# Mutating a minibinder against acyl carrier protein

The target is acyl carrier protein from Pseudomonadota, the small protein that carries growing acyl chains during fatty acid synthesis. The site is a largely hydrophobic helix and its neighbouring loops, edged with charged side chains.

Target sequence: MSEQQVFEHISTIVTRILSDKGQSPATLTPSTELLGGGVGIDSLDLAMLVRELEEVMGFDPFENGFIEFRTAGELAKLYVR

Starting binder, 67 residues: MSAEEALKKLKEIFGDKITSLAMLVIVFFFEEGGDSKDELLRRVREKLPEEYEELKSYIERFFKELQ

A model of the two together, with the target as the first chain:
């Protein structure tokens, strides 16, 4: 799966999380910071996003420890095999 | 404490005996400037109810070791 395809999954999941909170969709780019970038998700929402990405992608890039990321693009790169 | 400091403490307390989800929940909480065990537990109960008992175990142990 390409980095762009992973990014599209991230955008879709974030949109649903915001919708469940009663908020309008945020526009994401690869440079958008997931916490504190005006997206409207908090730390627990981010944990939910990562959990759902594992389910979609079928593997856990954090299984051997934490890998730092800040932006949607950086998170997407962790899933490119 | 910072997210970097929290990660170091997690490794000291749990080594490899912590789930990825629990690690991420704690690290992200400190990344956003969180500092209250009770607030973290409240959010986890609300957002991740199916995982709450597991996460509570890790969170309570983590904060106890900080004391």
């Amino acid at each position: 799966m390409s980095e762009q395809q992973v990014f599209e999954h991230i955008s879709t999941i974030v949109t649903r999380i915001l919708s469940d909170k009663g908020q309008s969709p945020a526009t994401l780019t690869p440079s958008t910071e997931l916490l504190g970038g005006g997206v409207g998700i908090d730390s627990l929402d981010l944990a939910m996003l990562v959990r759902e990405l594992e389910e979609v992608m079928g593997f856990d890039p954090f299984e051997n420890g934490f890998i730092e990321f800040r932006t949607a693009g950086e998170l997407a790169k962790l899933y490119v095999r | 404490m910072s997210a970097e400091e929290a990660l170091k403490k997690l490794k000291e307390i749990f080594g490899d005996k912590i789930t990825s989800l629990a690690m991420l929940v704690i690290v992200f909480f400190f990344e956003e400037g969180g500092d209250s065990k009770d607030e973290l537990l409240r959010r986890v109960r609300e957002k991740l109810p199916e995982e709450y008992e597991e996460l509570k175990s890790y969170i309570e142990r983590f904060f106890k070791e900080l004391q």

Every structure and every verdict on binding here is computed, and none is measured.

At the start, the binder's helix 2 lays Leu24 and Phe28 against target Val50 and Phe66. Helix 3 and the following loop cover target Leu44 and Met48. All mutations are in the binder, and each variant is made from the running best and compared with it.

## Helices 2 and 3 across the site

The pair p.Leu21Ile and p.Val27Pro makes the design much less likely to bind, by the model. In helix 2, Ile21 rests on target Ala47 and Arg51, where leucine only grazes the alanine, but Pro27 gives up valine's contact with target Phe66. Proline lacks a backbone NH and may distort the helix, though the two mutations are not separated.

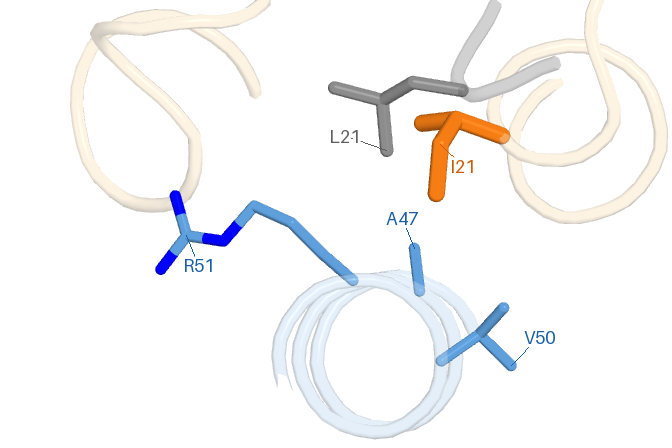
The p.Leu21Ile site, with the old side chain gray, the new one orange, and target Ala47, Val50 and Arg51 blue. The close-ups each come from a single predicted structure, whose polar contacts are dashed; the text follows the consensus of the predictions, so the two can differ.

With p.Lys47Glu and p.Leu48Lys, predicted binding is less likely. Lys47, on helix 3, forms salt bridges with target Asp42 and Asp45, while glutamate puts a negative charge beside them. Lys48, in the loop, keeps leucine's contacts with target Leu44 and Met48. Repulsion at position 47 is a plausible cause.

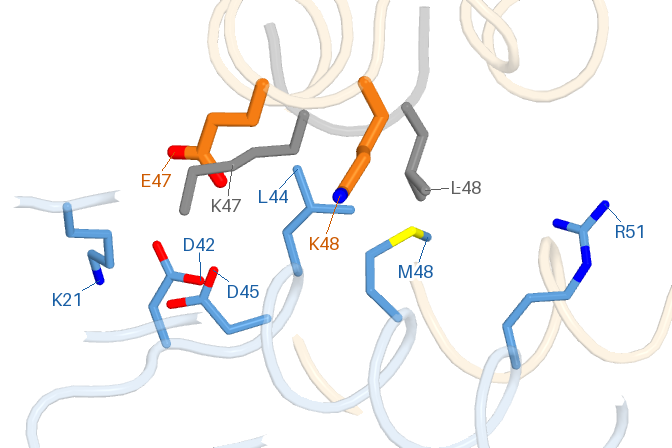
Mutations p.Lys47Glu and p.Leu48Lys beside target Asp42, Leu44, Asp45 and Met48.

The helix 2 mutation p.Met23Tyr lowers the modelled likelihood of binding. Methionine lies against target Gly65 and Phe66, whereas tyrosine meets target Phe62 and hydrogen bonds to target Asp60. Binder Leu24 also leaves target Phe66, and binder Glu51 loses its salt bridge. The new contacts, including some from helix 1, apparently do not repay these losses.

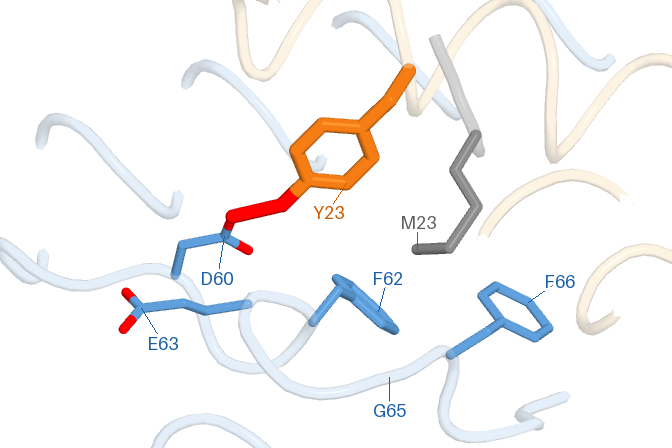
The p.Met23Tyr site with target Asp60, Phe62, Gly65 and Phe66.

Combining p.Leu40Val and p.Arg43Lys in helix 3 leaves the design about as likely to bind, by the model. Position 40 loses a marginal touch on target Leu44. Lys43 stays against that leucine, as arginine does, and adds a salt bridge to target Asp42. These conservative changes bring no evident gain and are not kept.

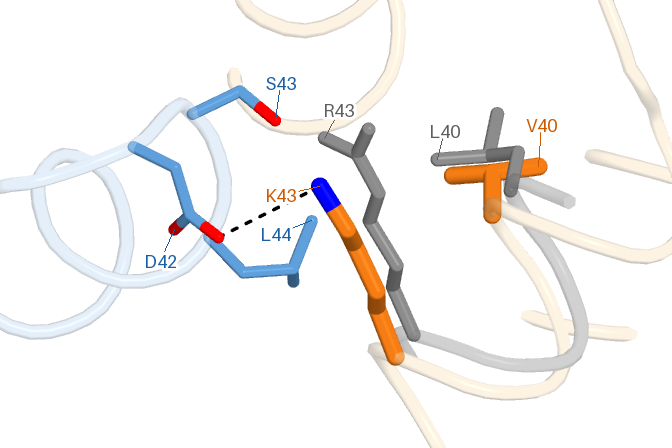
Mutations p.Arg43Lys and p.Leu40Val near target Asp42, Ser43 and Leu44.

## The hydrophobic pocket and its rim

For p.Phe28Ile, the model finds binding far less likely. Phe28 reaches from helix 2 into a pocket lined by target Ser43, Leu46, Ala47, Val50, Phe66 and Phe69. Isoleucine retains only target Ser43 and Leu46, which suggests that its short, β-branched shape fits the pocket poorly.

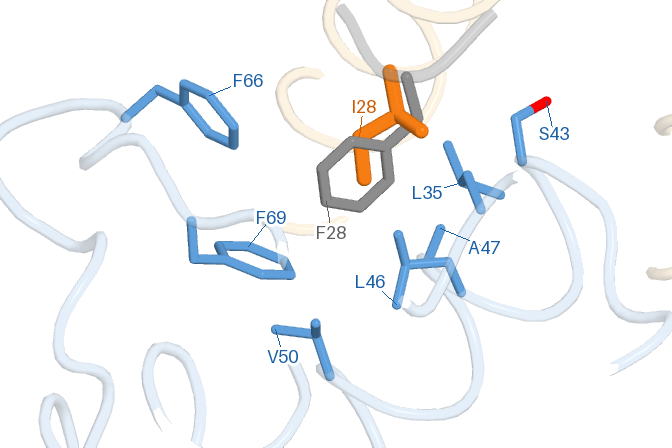
The p.Phe28Ile site among target Ser43, Leu46, Ala47, Val50, Phe66 and Phe69.

A variant carrying p.Phe28Tyr and p.Leu48Tyr is less likely to bind, by the model. Tyr28 still meets target Phe66 and Phe69 and adds target Leu35, but leaves target Ala47 and Val50. Tyr48 keeps leucine's packing and hydrogen bonds to target Asp45. A hydroxyl may be unwelcome in the nonpolar pocket, although either tyrosine could be responsible.

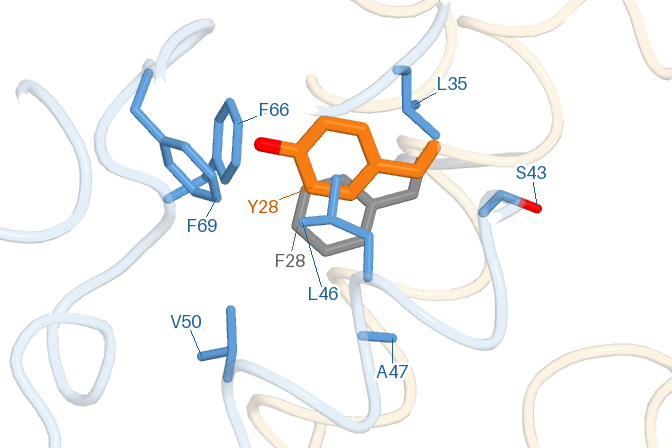
Mutation p.Phe28Tyr with target Leu35, Ala47, Val50, Phe66 and Phe69.

Together, p.Lys47Leu and p.Glu51Trp sharply reduce the predicted chance of binding. Leu47 stays on target Leu44 but cannot form lysine's salt bridges to target Asp42 and Asp45. In the loop, Trp51 leans on target Arg51 in place of glutamate's salt bridge. Hydrophobic contact seems a poor substitute for charge pairing along this rim.

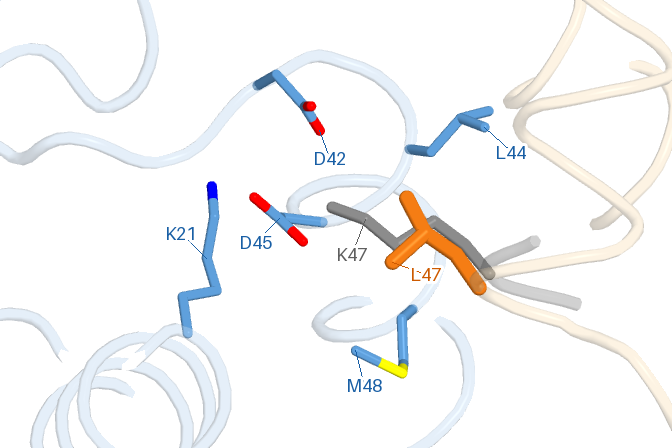
Mutation p.Lys47Leu beside target Asp42, Leu44, Asp45 and Met48.

With p.Phe28Arg and p.Lys47Tyr, the design is much less likely to bind, by the model. The binder cannot be placed reliably, so its new contacts are unknown. Putting a charge where phenylalanine fills a nonpolar pocket is probably costly, as is removing the lysine that pairs with the target's aspartates.

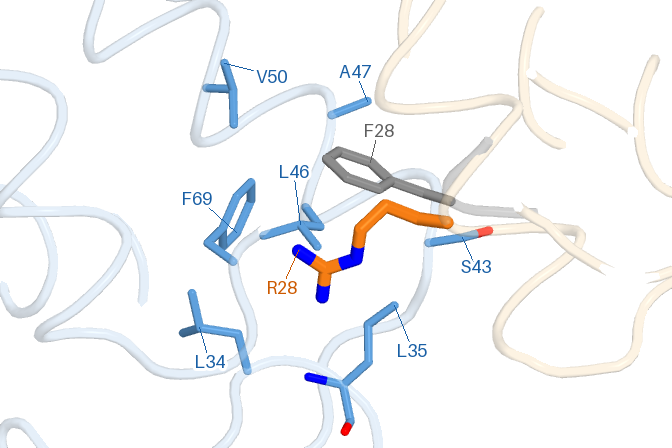
Mutation p.Phe28Arg, with the variant laid onto the earlier design's pose, near target Leu35, Leu46, Val50 and Phe69.

The mutations p.Glu31Asp and p.Glu51Gln make binding less likely in the prediction. On helix 2, Asp31 exchanges glutamate's packing against target Leu35 for a salt bridge to target Arg70. Gln51 loses the bridge to target Arg51 and finds no lasting partner. Either loss could matter.

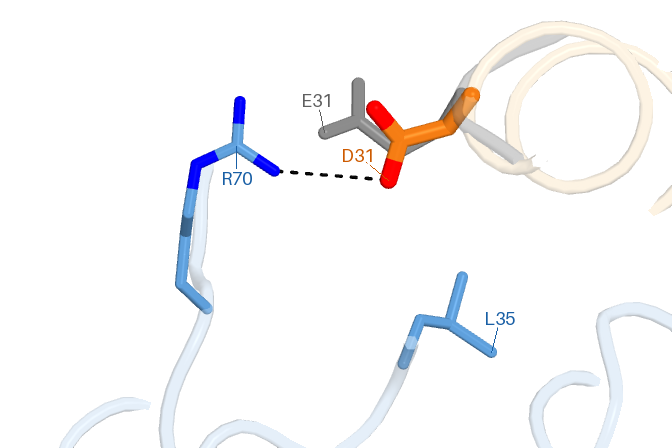
The p.Glu31Asp site with target Leu35 and Arg70.

Pairing p.Phe28Met with p.Leu40Val gives a variant far less likely to bind, by the model. Methionine reaches target Ser43, Leu46 and Phe66 but misses target Ala47, Val50 and Phe69. Val40 loses only a glancing contact with target Leu44, so the pocket is the likelier cause. The starting design remains the running best.

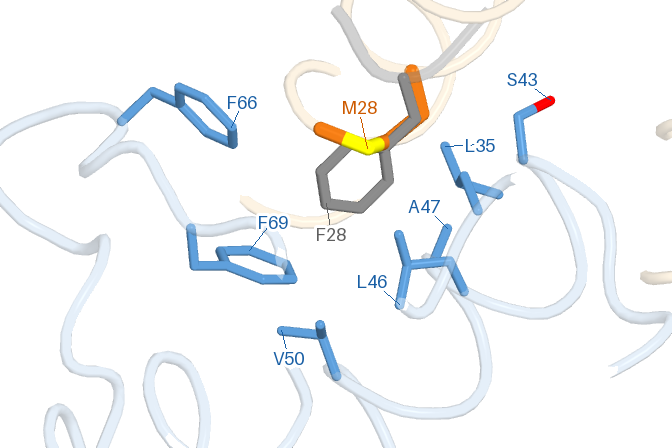
Mutation p.Phe28Met among target Leu46, Ala47, Val50, Phe66 and Phe69.

## Along the target helix

The loop mutation p.Leu48Phe makes the design more likely to bind, by the model. Leucine touches target Leu44 and Met48, while phenylalanine spreads over target Ala47, Met48 and Arg51. Binder Arg43 gains a hydrogen bond to target Ser43 and takes over the bridge to target Asp42 from binder Lys47. The broad ring may cover this helix face better, and the variant becomes the running best.

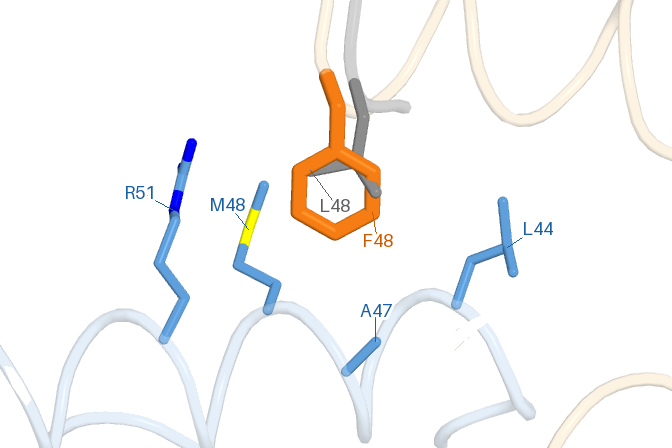
Mutation p.Leu48Phe against target Leu44, Ala47, Met48 and Arg51.

On that background, p.Arg43Ile and p.Phe48Tyr leave predicted binding much less likely. Ile43 loses arginine's bonds to target Asp42 and Ser43 and only brushes target Leu44. Tyr48 shifts from target Ala47 and Arg51 toward target Leu44 and Asp45, hydrogen bonding to the aspartate. Both the lost polar anchor and the displaced ring may contribute.

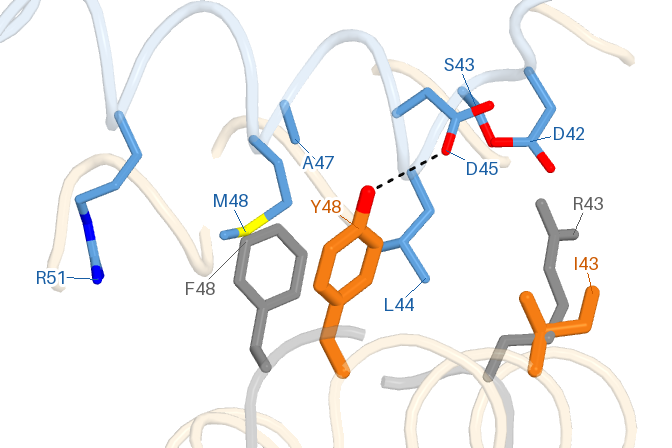
Mutations p.Phe48Tyr and p.Arg43Ile with target Asp42, Ser43, Leu44, Asp45 and Arg51.

Tested alone, p.Phe28Met is far less likely to bind than the running best, by the model. Methionine again holds target Ser43, Leu46 and Phe66 while losing the ring's contacts with target Ala47 and Phe69. This mutation is enough for a large drop, so hydrophobicity alone does not appear to satisfy the pocket.

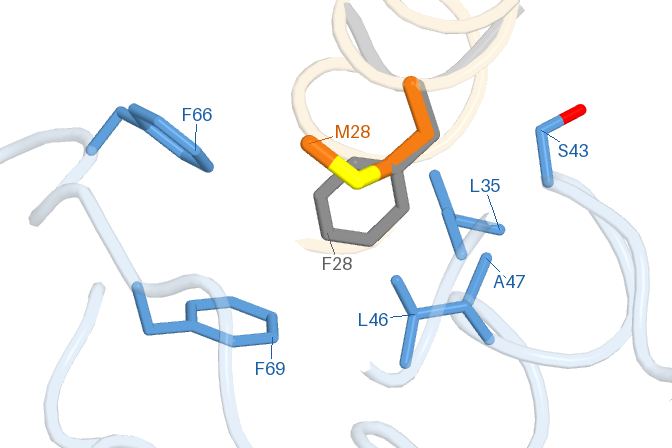
The p.Phe28Met site with target Ser43, Leu46, Ala47, Phe66 and Phe69.

By itself, p.Lys47Leu greatly lowers the modelled likelihood of binding. Leucine preserves the packing on target Leu44 and Met48 but loses contact with target Asp45, salt bridge included. That points to the charged tip of lysine as the important part.

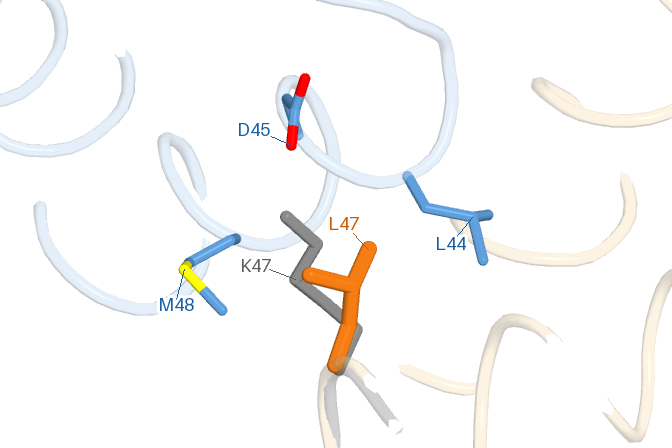
The p.Lys47Leu site beside target Leu44, Asp45 and Met48.

## The target's Asp60 to Phe66 loop and the adjoining helix

With p.Ser20Arg in helix 2, binding becomes much less likely, by the model. Serine hydrogen bonds to target Asp60 and the backbone of target Phe62. Arginine instead forms salt bridges with target Glu54 and Asp60, while binder Met23 and Leu24 lose packing on the target loop. The long side chain seems to disturb a close fit that serine allows.

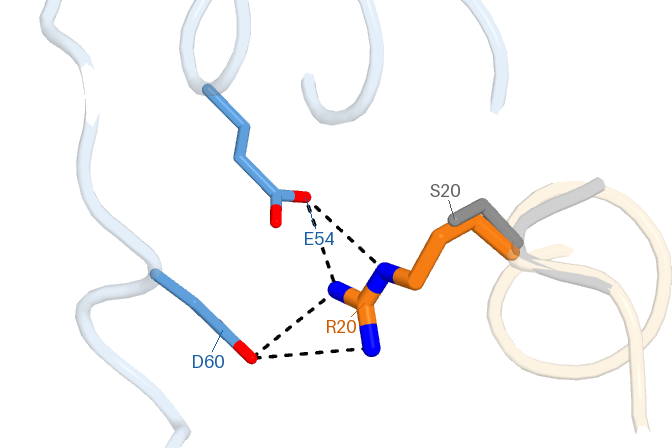
Mutation p.Ser20Arg, with the old binder laid onto the new pose, near target Glu54 and Asp60.

Introducing p.Met23Glu with the reversion p.Phe48Leu cuts the predicted chance of binding steeply. Glu23 replaces methionine's packing on target Gly65 and Phe66 with a hydrogen bond to the latter's backbone, and Leu48 touches only target Met48. Removing the helpful ring probably explains part of the drop, and an acid near the acidic target loop may add to it.

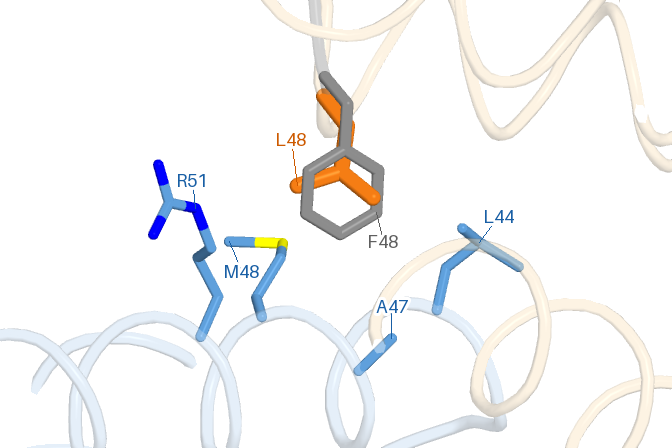
Mutation p.Phe48Leu with target Leu44, Ala47, Met48 and Arg51.

The loop variant p.Glu51Asn is more likely to bind, by the model, and becomes the running best. Glutamate's salt bridge to target Arg51 turns into a hydrogen bond from a shorter, neutral side chain. The contacts do not explain why this is preferred.

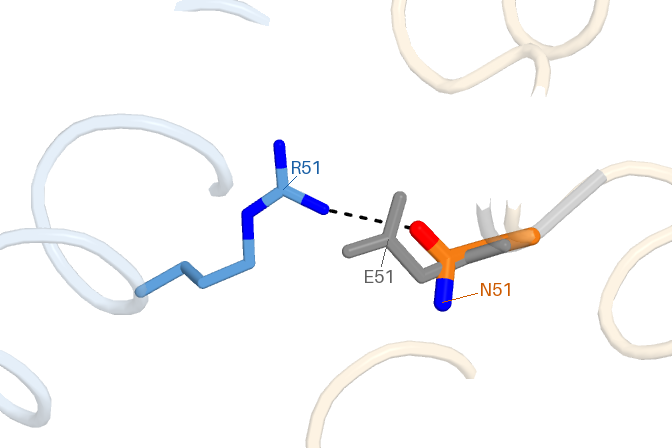
The p.Glu51Asn site beside target Arg51.

Adding p.Met23Arg and p.Phe28Leu raises the modelled likelihood of binding, and both are kept. Arg23 stays on target Gly65, leaves target Phe66, and hydrogen bonds to the backbone of target Phe62 and Glu63. Leu28 covers less of the pocket than phenylalanine but retains target Leu46, Ala47 and Phe66. Binder Leu21 now meets target Arg51 as binder Phe48 and Asn51 release it, and binder Leu24 trades target Phe62 for target Ala47. The backbone bonds may offset the smaller pocket residue, but neither mutation is tested alone.

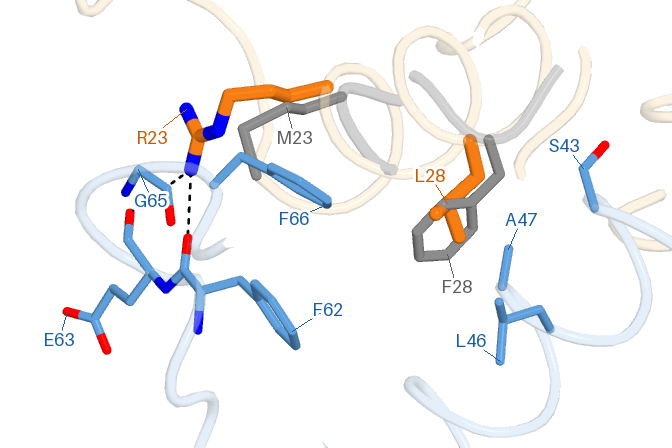
Mutations p.Phe28Leu and p.Met23Arg with target Leu46, Ala47, Phe62, Glu63, Gly65 and Phe66.

## The whole interface

The best design overall carries p.Met23Arg, p.Phe28Leu, p.Leu48Phe and p.Glu51Asn. By the model it is far more likely to bind than the starting design, and its interface is predicted with confidence.

Final sequence: MSAEEALKKLKEIFGDKITSLARLVIVLFFEEGGDSKDELLRRVREKFPENYEELKSYIERFFKELQ

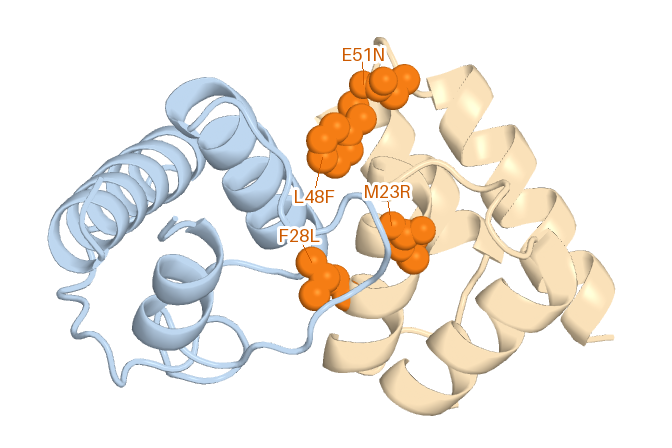
The whole final complex, with the target pale blue, the binder pale orange, and side chains that differ from the start as orange spheres.

The predictions favor a hydrophobic centre on helix 2, with binder Leu24, Val27 and position 28 covering target Leu46, Ala47, Val50 and Phe66. Position 28 takes phenylalanine, or leucine in the company of Arg23. Both reach target Ala47, which isoleucine, methionine and tyrosine miss, so shape may matter more than size. At binder position 48, phenylalanine is preferred to leucine over target Ala47 and Met48.

Around this centre, the predictions favor specific polar partners. The target loop suits a small hydrogen bonding serine at binder position 20 and, alongside Leu28, an arginine at 23 that reaches its backbone. Target Asp42 and Asp45 suit positive side chains at binder positions 43 and 47, with the clearest evidence for Lys47. Asparagine is preferred to glutamate at 51, although it has no steady target contact in the final complex.

The changes to avoid, by the model, are removing the positive charge at binder position 47 and placing arginine at 20, tyrosine at 23, or isoleucine or methionine at 28. Proline within helix 2, a charge in the pocket and isoleucine at 43 also look unfavorable, though each appears only alongside another mutation. A new salt bridge or hydrogen bond does not by itself make predicted binding more likely, and it has to be weighed against the contacts it displaces.